# Side-chain replacements in a nanobody against a DinB family protein

The target is a DinB family protein from Roseobacteraceae.

Target sequence: MNNPLIGPDWVRLMARYNAWQNRWLMPAILSLPPGEAERDRGAFFGSIRKTVSHLLWADEIWLSRFVGAARDGGGIAGSVDWAADIEDWAARRPGVDADIVAWAQDLTDCAGDLTWHSPMLGRQVSKPKGLLFTHFFNHQTHHRGQVHAMLTALGIETGASDVAFMPEDA

Starting nanobody, numbered sequentially: EVQLVESGGGLVQPGGSLTLSCAASGFTSSIDFMAWYRQAPGKKRELVAGVFDDGKAHYMDSVKGRFTISRDNAKNSVYLQMNSLRAEDTAVYYCAAFFIKPPGYDYWGQGTLVTVSS

Computed backbone of the complex, before any changes:
Amino acid sequence: MNNPLIGPDWVRLMARYNAWQNRWLMPAILSLPPGEAERDRGAFFGSIRKTVSHLLWADEIWLSRFVGAARDGGGIAGSVDWAADIEDWAARRPGVDADIVAWAQDLTDCAGDLTWHSPMLGRQVSKPKGLLFTHFFNHQTHHRGQVHAMLTALGIETGASDVAFMPEDA
Amino acid sequence: EVQLVESGGGLVQPGGSLTLSCAASGFTSSIDFMAWYRQAPGKKRELVAGVFDDGKAHYMDSVKGRFTISRDNAKNSVYLQMNSLRAEDTAVYYCAAFFIKPPGYDYWGQGTLVTVSS
Repeated sequence: MNNPLIGPDWVRLMARYNAWQNRWLMPAILSLPPGEAERDRGAFFGSIRKTVSHLLWADEIWLSRFVGAARDGGGIAGSVDWAADIEDWAARRPGVDADIVAWAQDLTDCAGDLTWHSPMLGRQVSKPKGLLFTHFFNHQTHHRGQVHAMLTALGIETGASDVAFMPEDA
Repeated sequence: EVQLVESGGGLVQPGGSLTLSCAASGFTSSIDFMAWYRQAPGKKRELVAGVFDDGKAHYMDSVKGRFTISRDNAKNSVYLQMNSLRAEDTAVYYCAAFFIKPPGYDYWGQGTLVTVSS
């Protein structure tokens, strides 16, 4: 009998939270003056656009593994160019968010392991699903935090990030 | 009560034009970003174009040069002028309103069907 780290209701909550966050993040990023999304600000991936591109890439690749339709997305080095610009990112992000929500709605449990080919390690890797789902959503929050910080440093109006106050109908 | 009401959809020949309209009512504060999204059968909903209250506009690549978004703040309305329509533009088009500040709701219309038939 498995005793998973997390349950499907937690996954559904985090899927909604990701979508809720991206809904304000999109107009905030699109509001930037020309060139500001591309400017290197010293973040881990440098710029706002490269950071949201990397996050979009990671979400698409991980989701493909979770649904059993693993994609060849290249590697981390190419991830910063997965979205060509902020308009490309804004066009694609809502679809990925809807797919994450749909996947979370269909989950019945978080038990057992997921096995996937790791390009980084060059081999098959197997890890508990609870750990991988936690990694997935933690990675989202981590990189959205980097983007949020870059926006506030620019004086851009930003939205609320507290999951505790997420509207129930978000 | 907030409402977004789309109009202007219909059947049009390839190369033709349509203007979509969206009337927003019931808002107590100015809308940061108004946008048109579309969803074709079997496809994900995607951003087509959006416009801020100061007129700054964004477009997906496939519609640049063919579509123009505009906003009438006096009428609290947003418009999408669609020219040189193609079969690939066939979709349900949704008007959406976005706010950055809390409570963080987005608002959506019911959609209007655009069919481009060769």

All structures and effects on binding are computed estimates, and none has been tested experimentally.

## 1. p.Ile100Tyr

Problem: Ile100, in the nanobody's CDR3 loop, rests against target Pro27, Ala28, Glu157 and Thr158. How does tyrosine fare here?

Solution: The replacement is predicted to be harmful, so the starting design remains the current lead. No reliable binding arrangement emerges. Tyrosine's rigid ring may be too bulky for this spot.

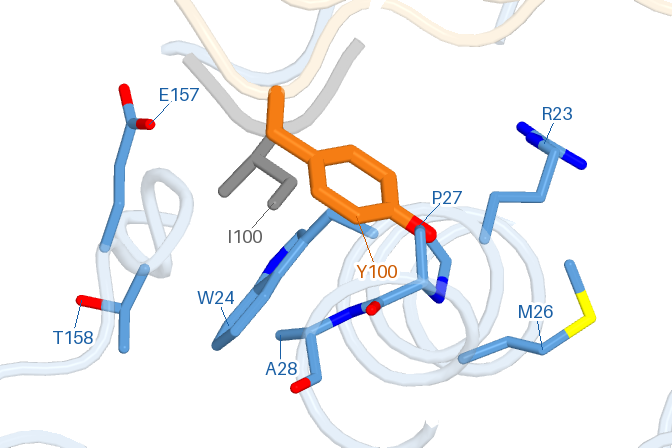
p.Ile100Tyr is laid onto the earlier pose, with the old side chain gray, the new one orange and target residues, including Pro27, Ala28, Glu157 and Thr158, blue. The close-ups each come from a single predicted structure, whose polar contacts are dashed; the text follows the consensus of the predictions, so the two can differ.

## 2. p.Lys101Asn

Problem: CDR3 Lys101 lies against target Glu157 and forms a salt bridge with it. What does asparagine do?

Solution: It is predicted to destabilize the complex greatly, and the nanobody's placement becomes uncertain. Short, neutral asparagine cannot make the salt bridge, which probably explains the loss.

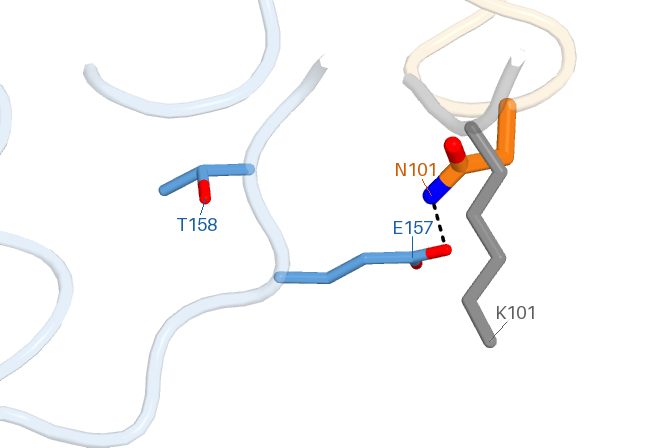
p.Lys101Asn appears beside target Glu157 and Thr158.

## 3. p.Phe52Lys

Problem: Phe52 in CDR2 covers target Pro27, Leu30 and Ser31. What follows when it becomes lysine?

Solution: This step is predicted to be very harmful and yields no dependable model of the complex. A flexible, charged chain is probably a poor substitute for a flat ring on this largely nonpolar stretch of helix.

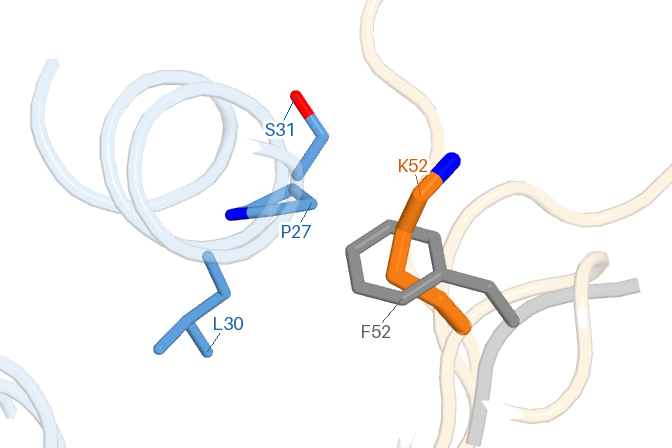
Target Pro27, Leu30 and Ser31 are drawn with p.Phe52Lys.

## 4. p.Tyr105Ile

Problem: CDR3 Tyr105 touches target Pro167 and Asp169. What is the effect of isoleucine?

Solution: It is predicted to be helpful, and this variant becomes the current lead. Ile105 makes no consistent target contact, so its own packing does not explain the gain. Nanobody Asp32 no longer sits near target Glu157, however, which may ease repulsion between their negative charges.

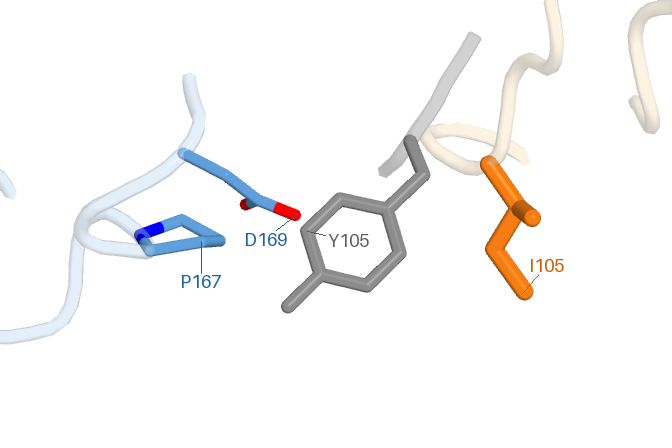
p.Tyr105Ile is shown with target Pro167 and Asp169.

## 5. p.Asp106Gln

Problem: In the current lead, now carrying Ile105, CDR3 Asp106 forms a salt bridge with target Arg23. How does glutamine compare?

Solution: Glutamine is predicted to destabilize the complex severely, and its contacts cannot be assigned with confidence. An amide can form hydrogen bonds, but the negative charge that complements arginine seems to matter here.

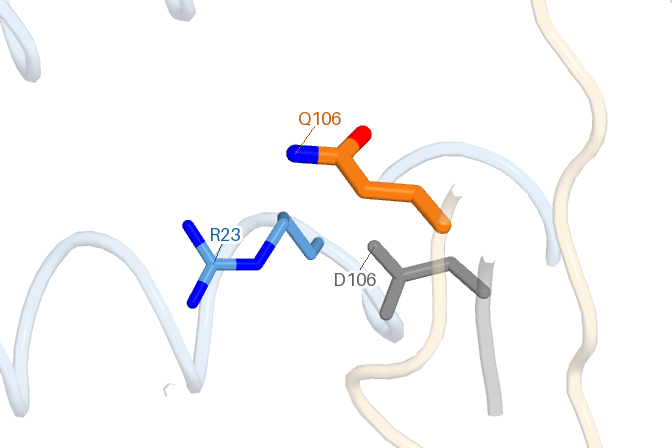
p.Asp106Gln appears with target Arg23.

## 6. p.Pro103Asn

Problem: CDR3 Pro103 nestles between Trp24 on a target helix and Glu157, Thr158 and Gly159 on a target loop. What happens with asparagine?

Solution: The replacement is predicted to be very harmful, leaving the binding geometry unresolved. Proline's compact ring probably both fits this niche and restrains the CDR3 backbone, roles that a flexible polar residue would fill poorly.

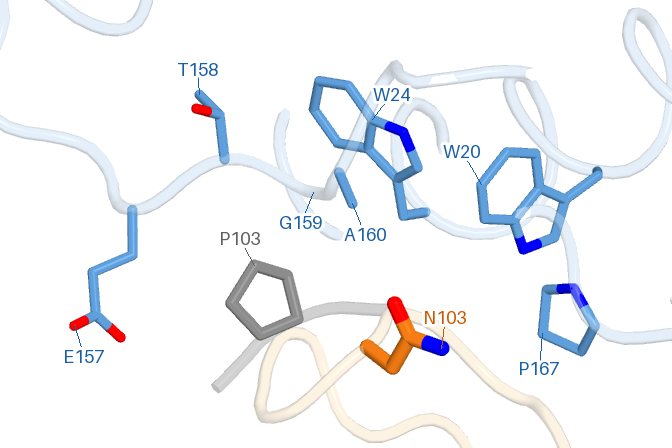
p.Pro103Asn is overlaid on the earlier pose, among target residues including Trp24, Glu157, Thr158 and Gly159.

## 7. p.His58Glu

Problem: CDR2 His58 touches target Leu30 and Glu87, hydrogen-bonding to Glu87 and to the backbone of Leu30. What does glutamate change?

Solution: It is predicted to destabilize the complex greatly, and no trustworthy placement results. Charged glutamate cannot donate hydrogen bonds through its side chain as histidine can, and it would probably repel target Glu87.

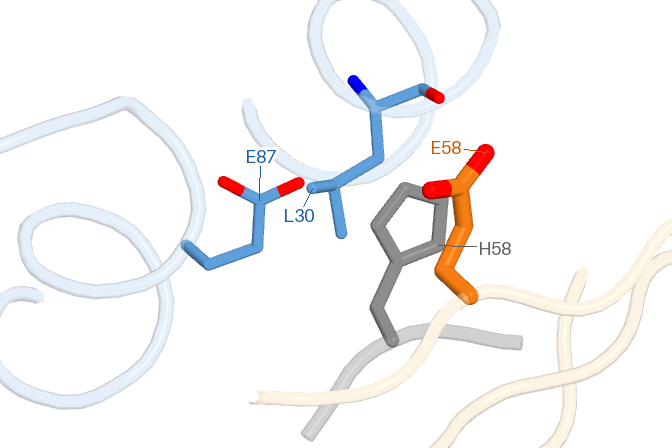
Target Leu30 and Glu87 accompany p.His58Glu.

## 8. p.Pro102Arg

Problem: CDR3 Pro102 only grazes target Glu157. How does arginine perform in its place?

Solution: Arginine is predicted to be harmful. It finds no lasting partner on the target, and nanobody Phe98 loses contact with target Pro27. Proline may serve mainly to shape the loop, which would make it useful despite its marginal contact.

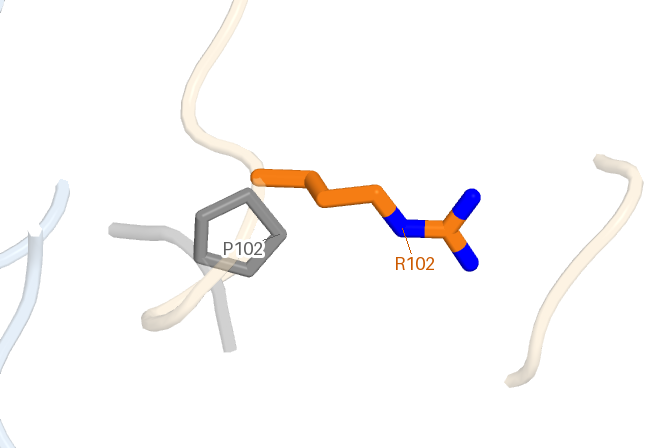
p.Pro102Arg is shown with the old nanobody laid onto the new pose and no target residue near enough to draw.

## 9. p.Phe33His

Problem: Phe33 in CDR1 sits against target Met26, Pro27 and Leu30. What comes of exchanging its ring for histidine's?

Solution: This step is predicted to be very harmful, and the nanobody cannot be positioned reliably. Histidine is aromatic but smaller and more polar, so it probably covers this hydrophobic helix face less well and costs more to remove from water.

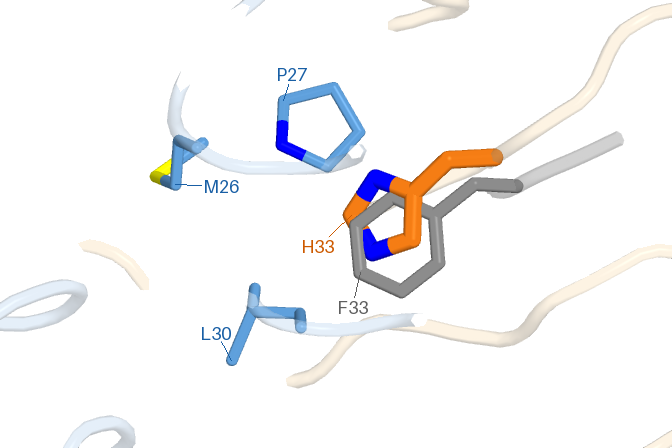
p.Phe33His is drawn with target Met26, Pro27 and Leu30.

## 10. p.Phe52Gln

Problem: In the current lead, CDR2 Phe52 contacts target Leu30 and Ser31. How does glutamine fare?

Solution: It is predicted to destabilize the complex severely. Gln52 still touches target Ser31 and hydrogen-bonds to the backbone of target Pro27, but gives up the Leu30 contact. Elsewhere, nanobody Ile105 reaches target Pro167, nanobody Phe98 leaves target Pro27, and nanobody Asp32 again approaches the like-charged target Glu157. As with lysine, losing hydrophobic cover is a likely cause, and the new hydrogen bond apparently cannot compensate.

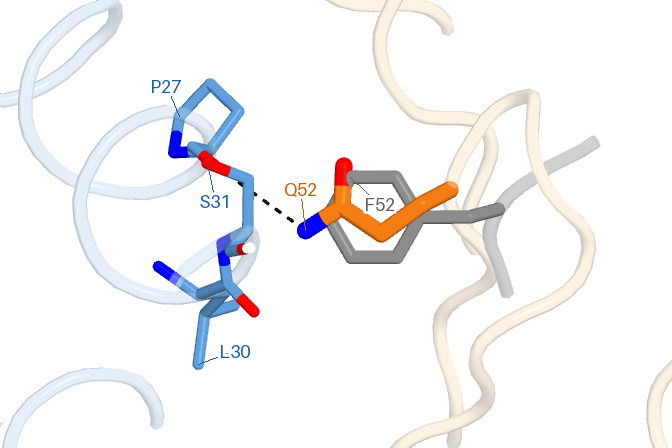
p.Phe52Gln appears beside target Pro27, Leu30 and Ser31.

## 11. p.Pro103Ser

Problem: CDR3 Pro103 meets target Trp24, Glu157, Thr158 and Gly159. What does a small serine do here?

Solution: Serine is predicted to be very harmful. Its backbone hydrogen-bonds to target Trp20, but proline's packing disappears, as does the contact between nanobody Phe98 and target Pro27. Small size alone seems unable to replace the ring's fit and rigidity.

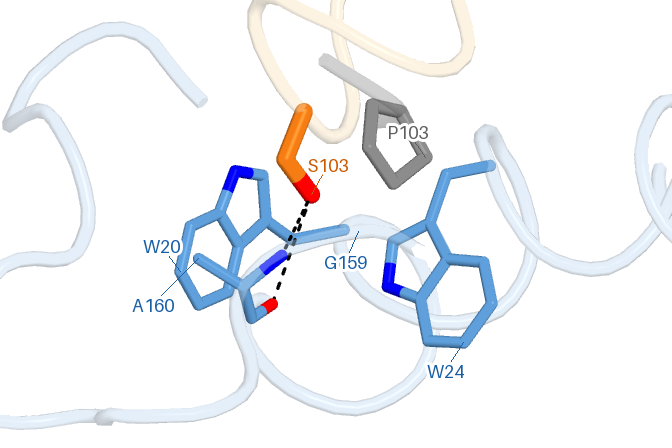
p.Pro103Ser is shown with target Trp20, Trp24, Gly159 and Ala160, the old nanobody laid onto the new pose.

## 12. p.Ile100Leu

Problem: In the current lead, CDR3 Ile100 rests on target Pro27. What happens with its isomer, leucine?

Solution: Leucine is predicted to stabilize the complex and joins Ile105 in the current lead. Leu100 touches both Pro27 and Ala28 of the target, while nanobody framework residue Lys64 gains a salt bridge with target Glu87. Moving the branch point away from the backbone may improve the fit against the helix while preserving size and hydrophobicity. The distant salt bridge may also contribute.

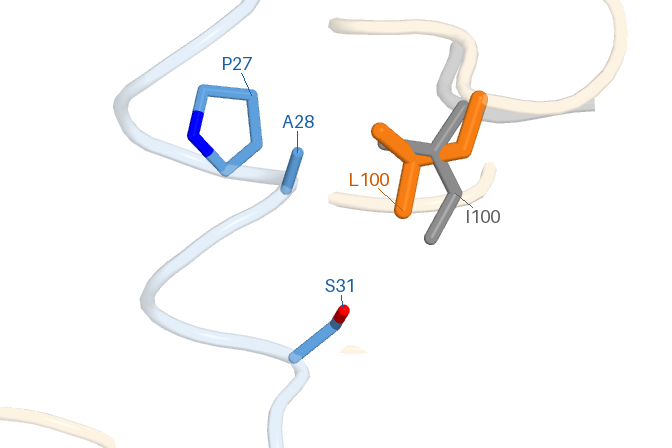
Target Pro27, Ala28 and Ser31 are drawn with p.Ile100Leu.

## 13. p.Gly104Tyr

Problem: CDR3 Gly104 lightly brushes target Trp20 and Trp24. What is the effect of tyrosine?

Solution: The replacement is predicted to be very harmful, with no convincing bound arrangement. There may be too little room for a ring beside these tryptophans, or the loop may need backbone angles that favor glycine.

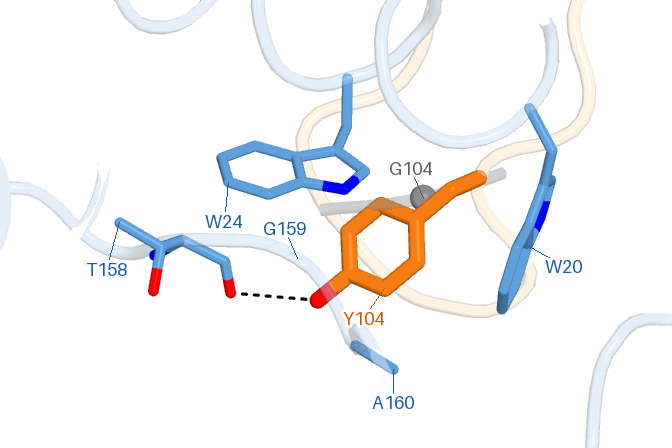
p.Gly104Tyr appears with target Trp20, Trp24, Thr158, Gly159 and Ala160.

## 14. p.Pro103Tyr

Problem: CDR3 Pro103 still lies against target Trp24, Glu157, Thr158 and Gly159. How does tyrosine's aromatic ring compare?

Solution: Tyrosine is predicted to destabilize the complex greatly, and its contacts remain uncertain. Like asparagine and serine, it removes proline's backbone restraint, a plausible shared cause. It may also crowd the niche.

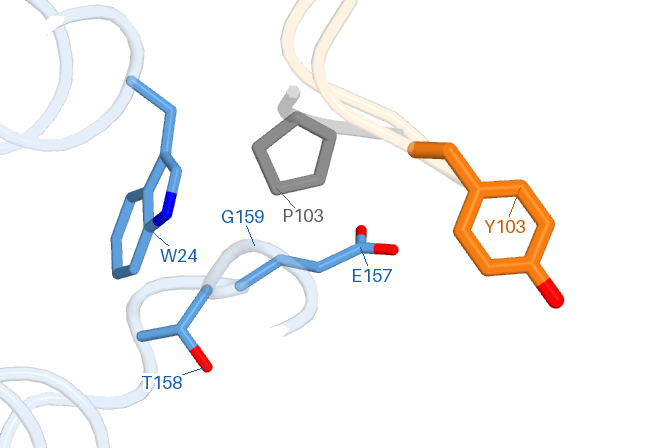
p.Pro103Tyr is overlaid on the earlier pose beside target Trp24, Glu157, Thr158 and Gly159.

## 15. p.Leu100Lys

Problem: CDR3 Leu100 contacts target Pro27 and Ala28. What follows when it becomes lysine?

Solution: This step is predicted to be very harmful and gives no reliable picture of the interface. Lysine's charged tip would find no partner in these nonpolar side chains, probably making it costly to bury.

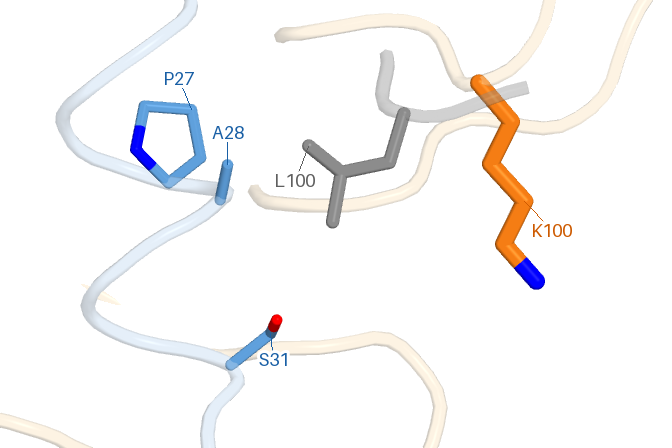
p.Leu100Lys is shown with target Pro27, Ala28 and Ser31.

## 16. p.Leu100Gly

Problem: CDR3 Leu100 remains against target Pro27 and Ala28. What does glycine do in its place?

Solution: Glycine is predicted to destabilize the complex severely, so the current lead keeps leucine. The variant's binding geometry is unclear. Removing the side chain probably uncovers the helix and loosens CDR3.

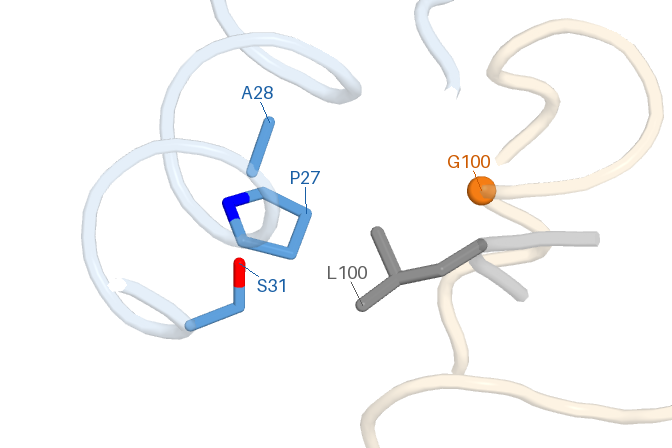
Target Pro27, Ala28 and Ser31 accompany p.Leu100Gly.

## What the predictions favor

The best design carries p.Tyr105Ile and p.Ile100Leu. It is predicted to be far better than the start, although its modeled interface is only moderately certain.

Final sequence: EVQLVESGGGLVQPGGSLTLSCAASGFTSSIDFMAWYRQAPGKKRELVAGVFDDGKAHYMDSVKGRFTISRDNAKNSVYLQMNSLRAEDTAVYYCAAFFLKPPGIDYWGQGTLVTVSS

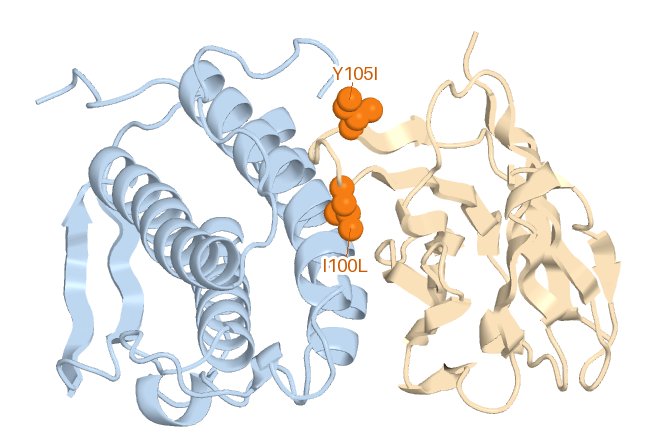
The whole final complex shows the target in pale blue and the nanobody in pale orange, with its Leu100 and Ile105 side chains as orange spheres.

The predictions favor hydrophobic cover for the target helix around Met26, Pro27, Ala28 and Leu30. The nanobody supplies phenylalanines at 33 and 52 and a medium-sized aliphatic chain at 100, where leucine is the best of those tried. In CDR3, they also favor keeping Pro102, Pro103 and Gly104, probably for loop shape and, at 103, a close fit beside target Trp24.

Among polar residues, they favor nanobody Asp106 opposite target Arg23, and nanobody His58 bonding to target Glu87 and the Leu30 backbone. Nanobody Lys101 is preferred to asparagine, although its initial salt bridge is absent from the final model. At nanobody position 105, isoleucine is preferred to tyrosine even without a steady contact.

Nanobody Phe98 and framework residues Tyr37, Lys44, Arg45, Leu47 and Lys64 also meet the target, but no step tests their preferences.

The changes to avoid are polar or charged replacements on the hydrophobic patch, a bulky ring or missing side chain at nanobody position 100, neutralized salt bridges, an acid facing target Glu87, and loss of the prolines or glycine at the CDR3 tip.